User: The target is the mitochondrial 10 kDa heat shock protein: MATKLKSAKSIVPLLDRILVQRIKADTKTASGIFLPEKSVEKLSEGRVISVGKGGYNKEGKLAQPSVAVGDRVLLPAYGGSNIKVGEEEYSLYRDHELLAIIKE
The starting binder is a nanobody, numbered sequentially like the target: QVQLQESGGGLVQPGGSLRLSCAASGSNFSDHAMGWYRQVPGKERELVATINFHDITQFADSARGRFTISRGNAKNTVYLQMNNLKPEDTAVYYCWSLRIYSSNPKTWGQGTQVTVSS

In silico complex, binder last:
């Protein structure tokens, strides 16, 4: 089913879901690190552009996500729900699926 | 080319209140997420509060229940209302913005000093 989205603003993450704009990784790295095409690990990075209100913990209290808008995050090699808006790619993850915050 | 201008910092007694303002200039302000970080000398900046373009807010645990964040989209301003201030809230408070649809880094303001001391 094709979803026609005009803007990432149309996506309001529910619960502890995190909307991430993927950072293109096919450009040369700053250090010139050369990785073979058969690399076993292909982790991506993203920028958190929107977050849901959070998930409910075991006590029924709303716990906000572990990441905040503007965070740079390390993404798993697989998973997430991918969304294309125009030429830009975004992904939805659950809070616990994100691997790390990359401090800048 | 967003430029950010903070105001409202100062010296306040414990239990007091301050309202910080951050005025953004530039085009297309409504597609930015905005927020506040703070920094105690010798430590890394830490999140205080954010507001995204859907008006969903996030707060540091230390700020939840005491601080509120709001946004005047038509005025290109974000506000941080800080109530029941504690000495631990003493820091330089930085406004920031992040444009959606872009991988650009955050834009930061110059910072405004908040000092909570009796």
């Amino acid at each position: 089913m094709a979803t026609k989205l005009k803007s990432a603003k149309s996506i309001v993450p529910l619960l502890d879901r995190i909307l991430v704009q993927r950072i293109k990784a096919d450009t040369k790295t700053a250090s010139g690190i050369f990785l073979p095409e058969k690399s076993v690990e292909k982790l991506s990075e993203g920028r958190v552009i929107s977050v849901g209100k959070g998930g409910y913990n075991k006590e029924g209290k709303l716990a906000q996500p572990s990441v905040a808008v503007g965070d740079r995050v390390l993404l798993p090699a697989y998973g997430g729900s991918n969304i294309k808006v125009g030429e830009e790619e975004y992904s939805l993850y659950r809070d616990h699926e994100l691997l790390a915050i990359i401090k800048e | 080319q967003v430029q950010l201008q903070e105001s409202g910092g100062g010296l306040v007694q414990p239990g007091g209140s301050l309202r910080l303002s951050c005025a953004a200039s530039g085009s297309n302000f409504s597609d930015h997420a905005m927020g506040w970080y703070r920094q105690v000398p010798g430590k890394e900046r830490e999140l205080v509060a954010t507001i995204n373009f859907h008006d969903i807010t996030q707060f540091a645990d230390s700020a939840r229940g005491r601080f509120t964040i709001s946004r005047g989209n038509a005025k290109n301003t974000v506000y941080l209302q800080m109530n029941n201030l504690k000495p631990e809230d003493t820091a330089v408070y930085y406004c920031w913005s992040l444009r959606i649809y872009s991988s650009n880094p955050k834009t930061w303001g110059q910072g405004t000093q908040v000092t909570v001391s009796s």

Model: Every structure and outcome here is computed, and none is confirmed by experiment.

User: The first step changes the binder's aspartate 31 to isoleucine and glutamine 58 to tryptophan. My colleague expects poorer binding. Is that so?

Model: No, predicted binding is stronger, and this becomes the best design so far. In CDR2, Gln58 lies against the target's Val51 and Ala68 and hydrogen-bonds to the backbone of Val67 and Val69. Trp58 instead covers Gln64 and Ala68 and bonds to the backbone of Pro65, so its broad ring may suit this loop. Position 31 only grazes the target's Lys9 either way. CDR3 also gains contacts, including a salt bridge from Lys106 to the target's Glu104. The two mutations share the credit.

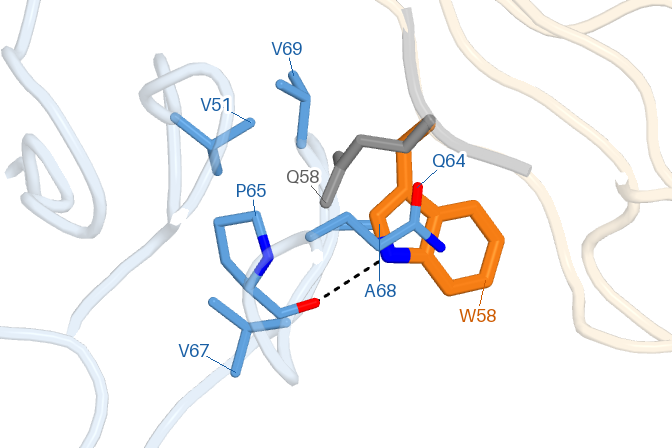
Glutamine 58 to tryptophan, with the old side chain gray, the new one orange, and target residues including Gln64, Pro65 and Ala68 blue. Throughout, dashed lines are the polar contacts of just the one model drawn; some don't hold up in repeat predictions, and the text doesn't count them.

User: Should threonine 50 to isoleucine with isoleucine 56 to valine count as a gain?

Model: No, it is a large predicted loss. The binder's Thr50 only brushes the target's Ala68 and Val69, while Ile56 rests on Val51, Gly52 and Lys53. Valine may be too short for that patch, but the variant has no reliable placement to examine.

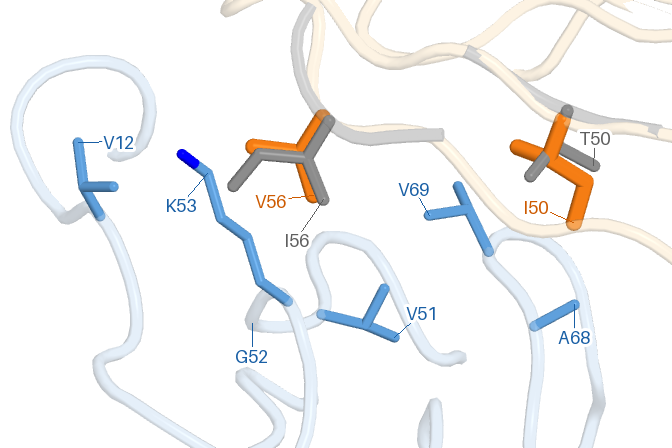
Isoleucine 56 to valine and threonine 50 to isoleucine, overlaid on the earlier pose near target Val51, Gly52 and Ala68.

User: Does alanine 33 to phenylalanine with phenylalanine 53 to valine improve or spoil binding?

Model: It spoils predicted binding badly. The binder's Ala33 sits against the target's Val69, and Phe53 against Lys9. A ring may not fit where alanine's methyl group does, though the complex is too uncertain to tell.

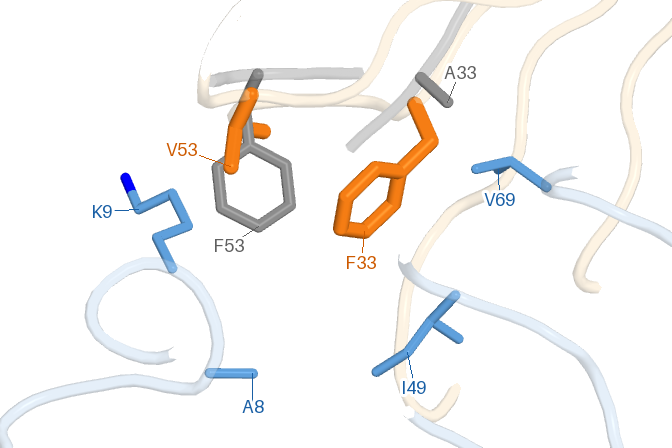
Alanine 33 to phenylalanine and phenylalanine 53 to valine, with target Lys9 and Val69.

User: What would you anticipate from proline 105 to arginine with lysine 106 to alanine?

Model: A decline in predicted binding. The binder's Lys106 lies near the target's like-charged Arg47, but it also touches Gly70, bonds to its backbone and pairs with Glu104. Neither Ala106 nor Arg105 holds a steady contact, and Leu98 loses the target's Ile49 and Gly70. Small gains elsewhere apparently fail to compensate.

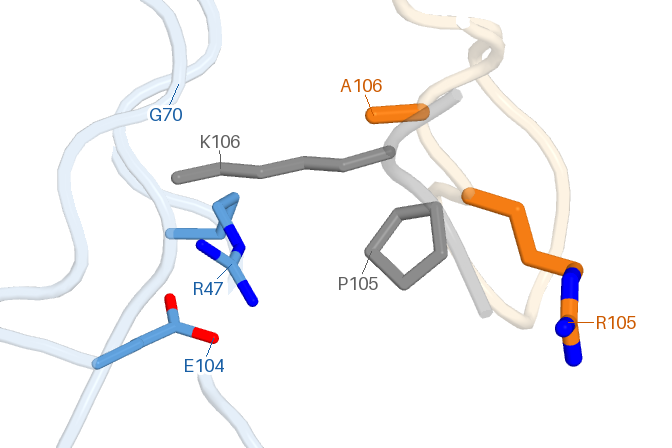
Lysine 106 to alanine and proline 105 to arginine, with target Arg47, Gly70 and Glu104.

User: My colleague thinks phenylalanine 53 to glutamine with isoleucine 56 to leucine weakens binding. Do you agree?

Model: Yes, the prediction is far worse, with no dependable binding arrangement. Glutamine puts a polar group where a ring meets the target's Lys9, and leucine branches differently from the isoleucine on Val51 through Lys53. Either could be responsible.

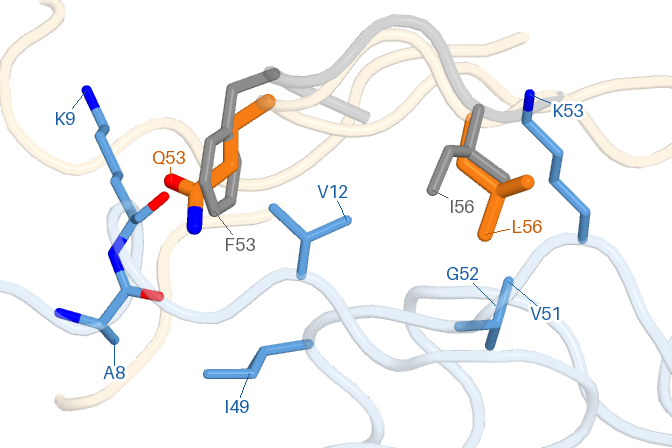
Isoleucine 56 to leucine and phenylalanine 53 to glutamine, superimposed on the earlier pose beside target Lys9, Val51 and Lys53.

User: Is histidine 32 to valine with phenylalanine 53 to isoleucine a gain?

Model: Yes, it gains predicted binding and becomes the best design so far. Both positions lie against the target's Lys9 before and after. Branched aliphatic side chains may fit lysine's hydrocarbon stem better than rings do, but the contacts alone do not explain the gain.

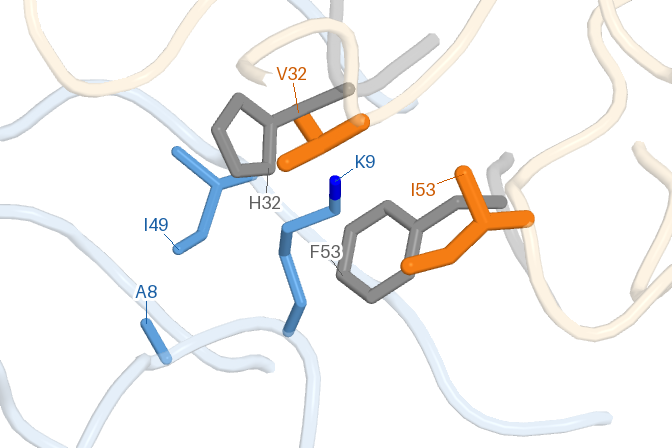
Histidine 32 to valine and phenylalanine 53 to isoleucine, with target Ala8, Lys9 and Ile49.

User: Does asparagine 104 to glutamate with proline 105 to arginine help or hurt?

Model: Seemingly neither: predicted binding is comparable, so the pair is not kept. The binder's position 104 has no lasting target contact in either form. Arg105 swaps proline's slight touch on the target's Arg47 for a hydrogen bond to Gln21, with no evident net benefit.

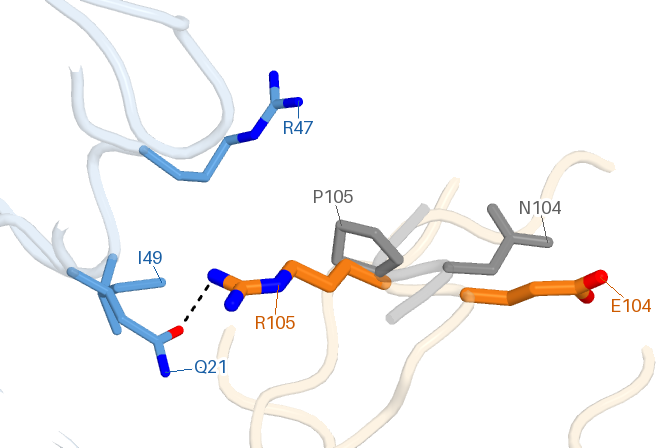
Proline 105 to arginine and asparagine 104 to glutamate, with target Gln21 and Arg47.

User: What do you expect from tryptophan 58 to isoleucine with lysine 106 to tryptophan?

Model: A steep predicted decline, with the binder's position left uncertain. Isoleucine lacks the ring NH that can bond to the target's Pro65 backbone, and tryptophan lacks the charge to pair with its Glu104. Both losses plausibly matter.

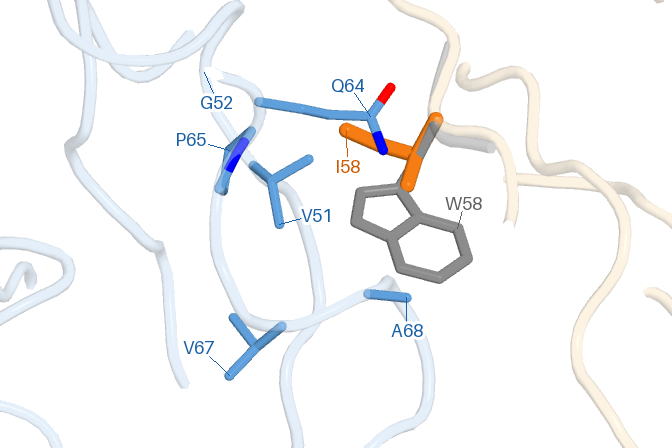
Tryptophan 58 to isoleucine, with target Gln64, Pro65 and Ala68.

User: Is my colleague right that isoleucine 53 to glutamate with threonine 57 to isoleucine binds more poorly?

Model: Yes, according to the prediction. Glu53 stays against the target's Lys9 and adds a salt bridge, while position 57 still just skims Gln64. The contacts give no clear reason, though stripping water from a carboxylate may cost more than the bridge returns.

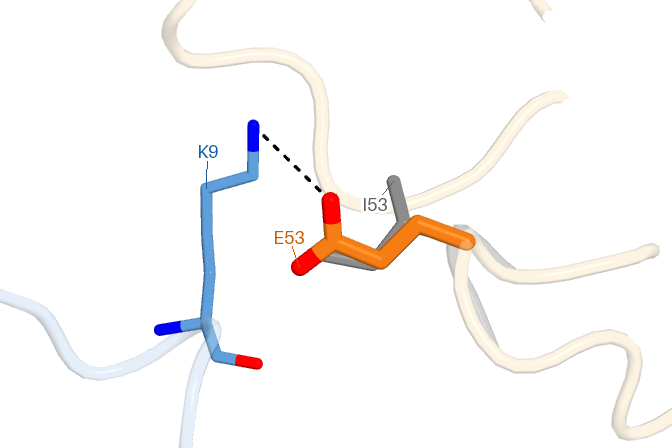
Isoleucine 53 to glutamate, with target Lys9.

User: Would you call isoleucine 56 to tyrosine with proline 105 to leucine a gain?

Model: No, predicted binding falls sharply. Tyr56 keeps the target's Gly52 and Lys53 but trades Val51 for Val12, and the binder's Trp58 loses its backbone bond to Pro65. Leu105 makes no stable contact. The larger ring may shift CDR2 out of position.

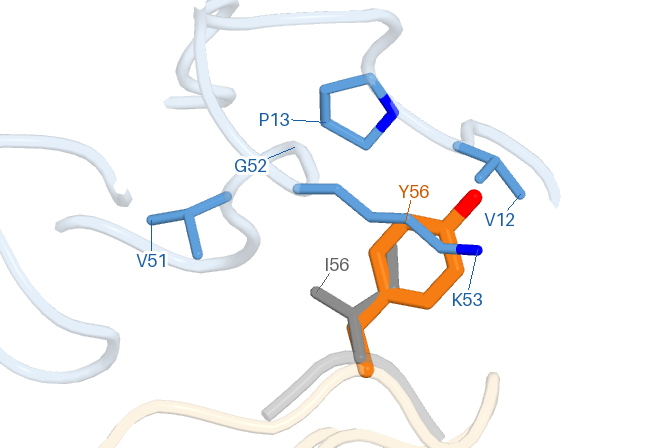
Isoleucine 56 to tyrosine, with target Val12, Val51, Gly52 and Lys53.

User: Does leucine 98 to isoleucine with isoleucine 100 to valine improve things or spoil them?

Model: It spoils them in the prediction. In CDR3, Leu98 covers the target's Ile49 and Gly70, whereas Ile98 meets Arg47 and Val69. The shorter Val100 keeps Ile49 but loses Lys9. Although the binder's Tyr101 gains a bond to the target's Ala8 backbone, this surface seems to need a particular nonpolar shape.

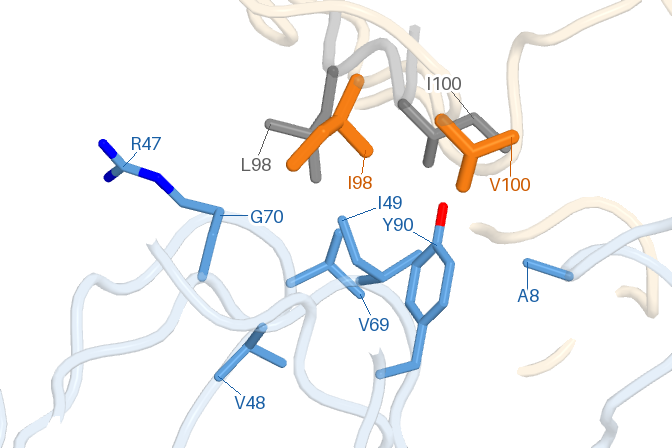
Leucine 98 to isoleucine and isoleucine 100 to valine, with target Arg47, Ile49, Val69 and Gly70.

User: What outcome do you anticipate for phenylalanine 29 to glycine with isoleucine 100 to aspartate?

Model: Weaker predicted binding. Position 29 bonds to the target's Lys9 through its own backbone, which glycine preserves. Asp100 gives up nonpolar contact with Lys9 and Ile49 for a backbone bond to Tyr90, and the binder's Tyr101 loses its bond to the target's Ser7. A charge probably suits Ile49 poorly, though glycine could also loosen CDR1.

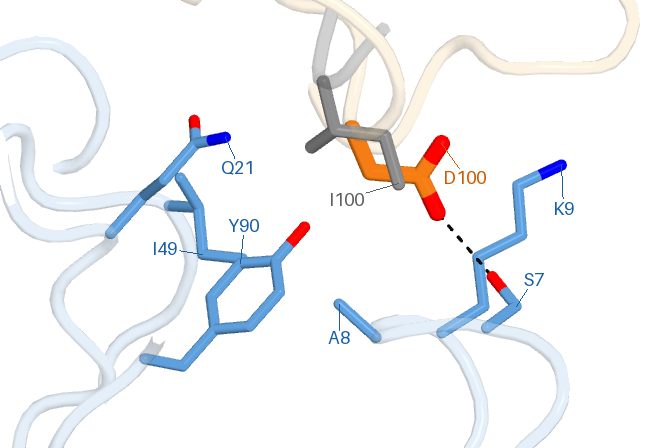
Isoleucine 100 to aspartate, with target Lys9, Ile49 and Tyr90.

User: My colleague suspects isoleucine 56 to asparagine with leucine 98 to valine binds less well. Does it?

Model: Yes, far less well in the model. Asn56 bonds to the target's Val51 backbone but no longer covers Val51 through Lys53. Val98 keeps Gly70 and exchanges Ile49 for Val69. One hydrogen bond seems a poor replacement for that packing.

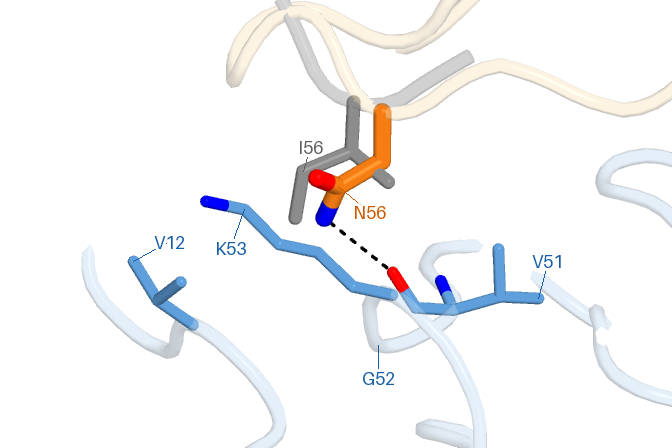
Isoleucine 56 to asparagine, with target Val51, Gly52 and Lys53.

User: Does phenylalanine 59 to isoleucine with tyrosine 101 to threonine qualify as a gain?

Model: No, it loses predicted binding. Position 59 keeps its backbone bond to the target's Gln64, but neighboring Trp58 loses its bond to Pro65. Thr101 has a hydroxyl but apparently lacks tyrosine's reach, missing the target's Ser7 and only grazing Gln21.

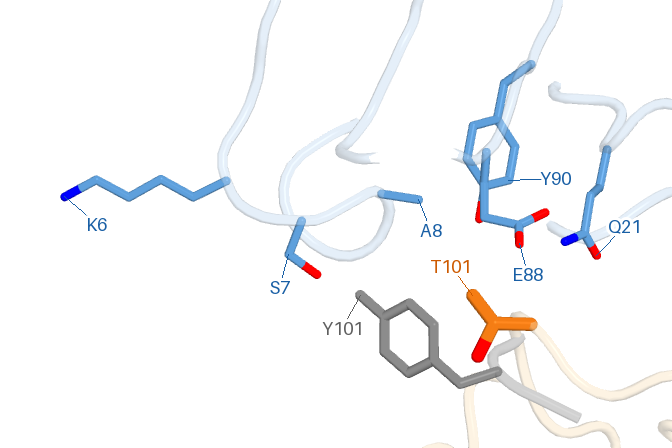
Tyrosine 101 to threonine, with target Ser7 and Gln21.

User: Is valine 32 to phenylalanine with proline 105 to aspartate helpful or harmful?

Model: Harmful, by prediction. Asp105 forms a salt bridge with the target's Arg47, but Phe32 loses valine's hold on Lys9, and the binder's Tyr101 no longer bonds to Ser7. The ring may be too bulky to settle beside the lysine.

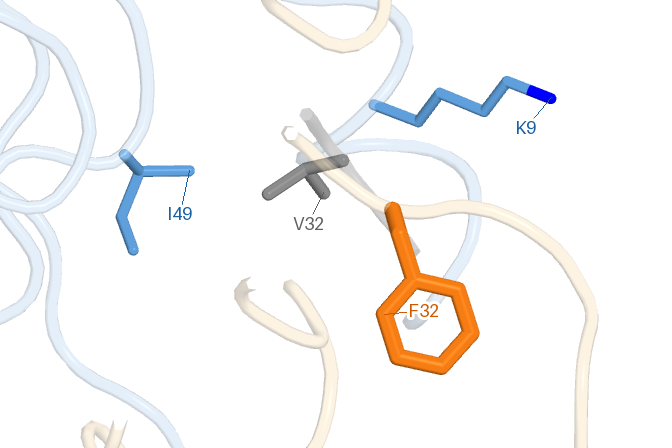
Valine 32 to phenylalanine, with target Lys9 and Ile49.

User: What would you expect from leucine 98 to valine with isoleucine 100 to aspartate?

Model: A large predicted decline. Val98 meets only the target's Val69, and Asp100 merely brushes its surroundings, so neither covers Ile49. The binder's Tyr101 also loses its bond to Ser7. A new backbone bond from Ile31 to the target's Lys9 apparently cannot offset this.

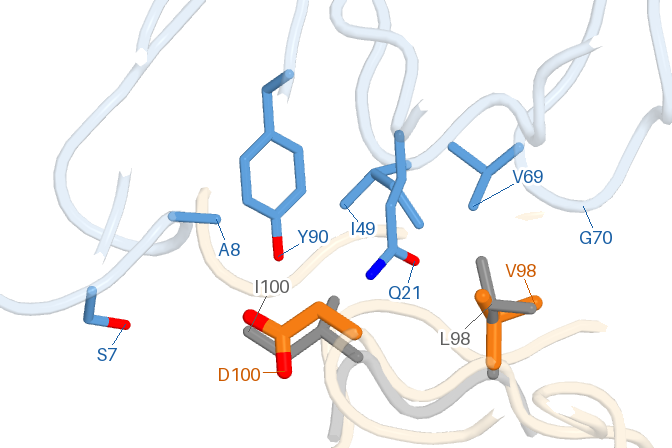
Isoleucine 100 to aspartate and leucine 98 to valine, with target Ile49, Val69 and Tyr90.

User: My colleague thinks asparagine 52 to threonine with asparagine 104 to glutamate weakens binding. Is that true?

Model: No, predicted binding strengthens, making this the best design so far. The binder's Asn52 hydrogen-bonds to the target's Ser50, whereas Thr52 only lightly touches Ser50, Val51 and Val69. The binder's Glu104 still has no steady partner. These contacts do not account for the gain, and neither mutation is tested alone.

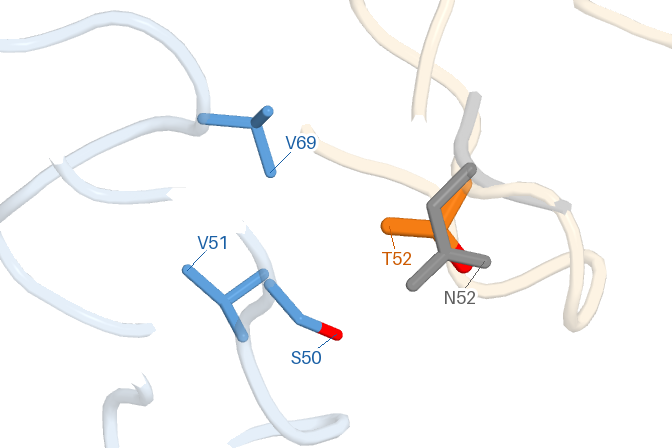
Asparagine 52 to threonine, with target Ser50, Val51 and Val69.

User: Should isoleucine 56 to aspartate with tyrosine 101 to leucine be considered a gain?

Model: No, it is a heavy predicted loss. Asp56 forms a salt bridge with the target's Lys53 but gives up isoleucine's packing. Leu101 stays against the target's Glu88, yet has no hydroxyl for Ser7. Again, a new charge pair does not seem to repay the lost contacts.

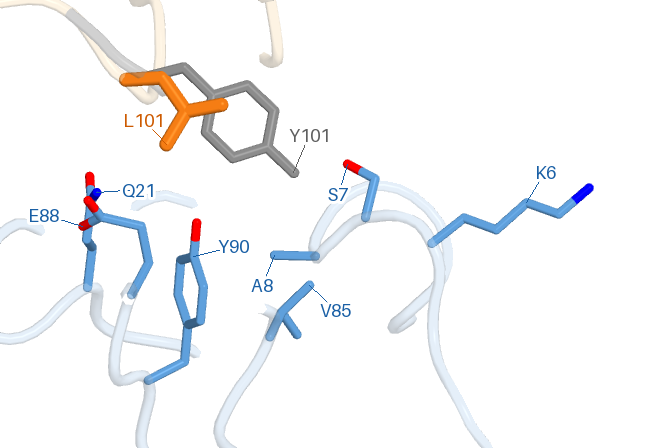
Tyrosine 101 to leucine, with target Ser7 and Glu88.

User: Which design is best overall, and what does this target want?

Model: The best carries Ile31, Val32, Thr52, Ile53, Trp58 and Glu104. Its modelled interface is confident, and it is predicted to bind far better than the start: QVQLQESGGGLVQPGGSLRLSCAASGSNFSIVAMGWYRQVPGKERELVATITIHDITWFADSARGRFTISRGNAKNTVYLQMNNLKPEDTAVYYCWSLRIYSSEPKTWGQGTQVTVSS

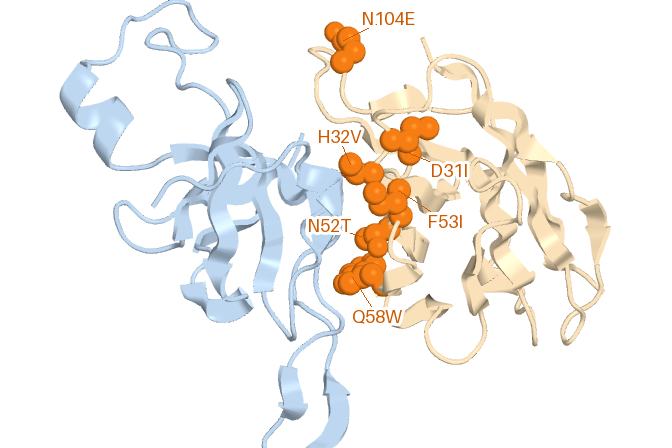
The final complex, with the target pale blue, the binder pale orange and side chains that differ from the start as orange spheres.

Since the mutations come in pairs, each position's preference is an inference. The predictions favor branched nonpolar side chains around the target's Lys9, supplied by the binder's Val32, Ile53 and Ile100, while His54 and the backbone of Phe29 add hydrogen bonds. They favor Leu98 and Ile100 over the target's Ile49, and a small Ala33 beside Trp96 on its Val69.

In CDR2, they favor Ile56 on the target's Val51 through Lys53, as every variant replacing it fares far worse, and Trp58 across the target's Gln64 and Ala68. In CDR3, they favor Tyr101 reaching the target's Ser7 and Lys106 pairing with its Glu104.

They disfavor shortening or reshaping the binder's 56, 98 and 100, placing bulky rings at 32 or 33, and replacing nonpolar side chains at 53, 56 or 100 with acidic ones, even where a salt bridge forms.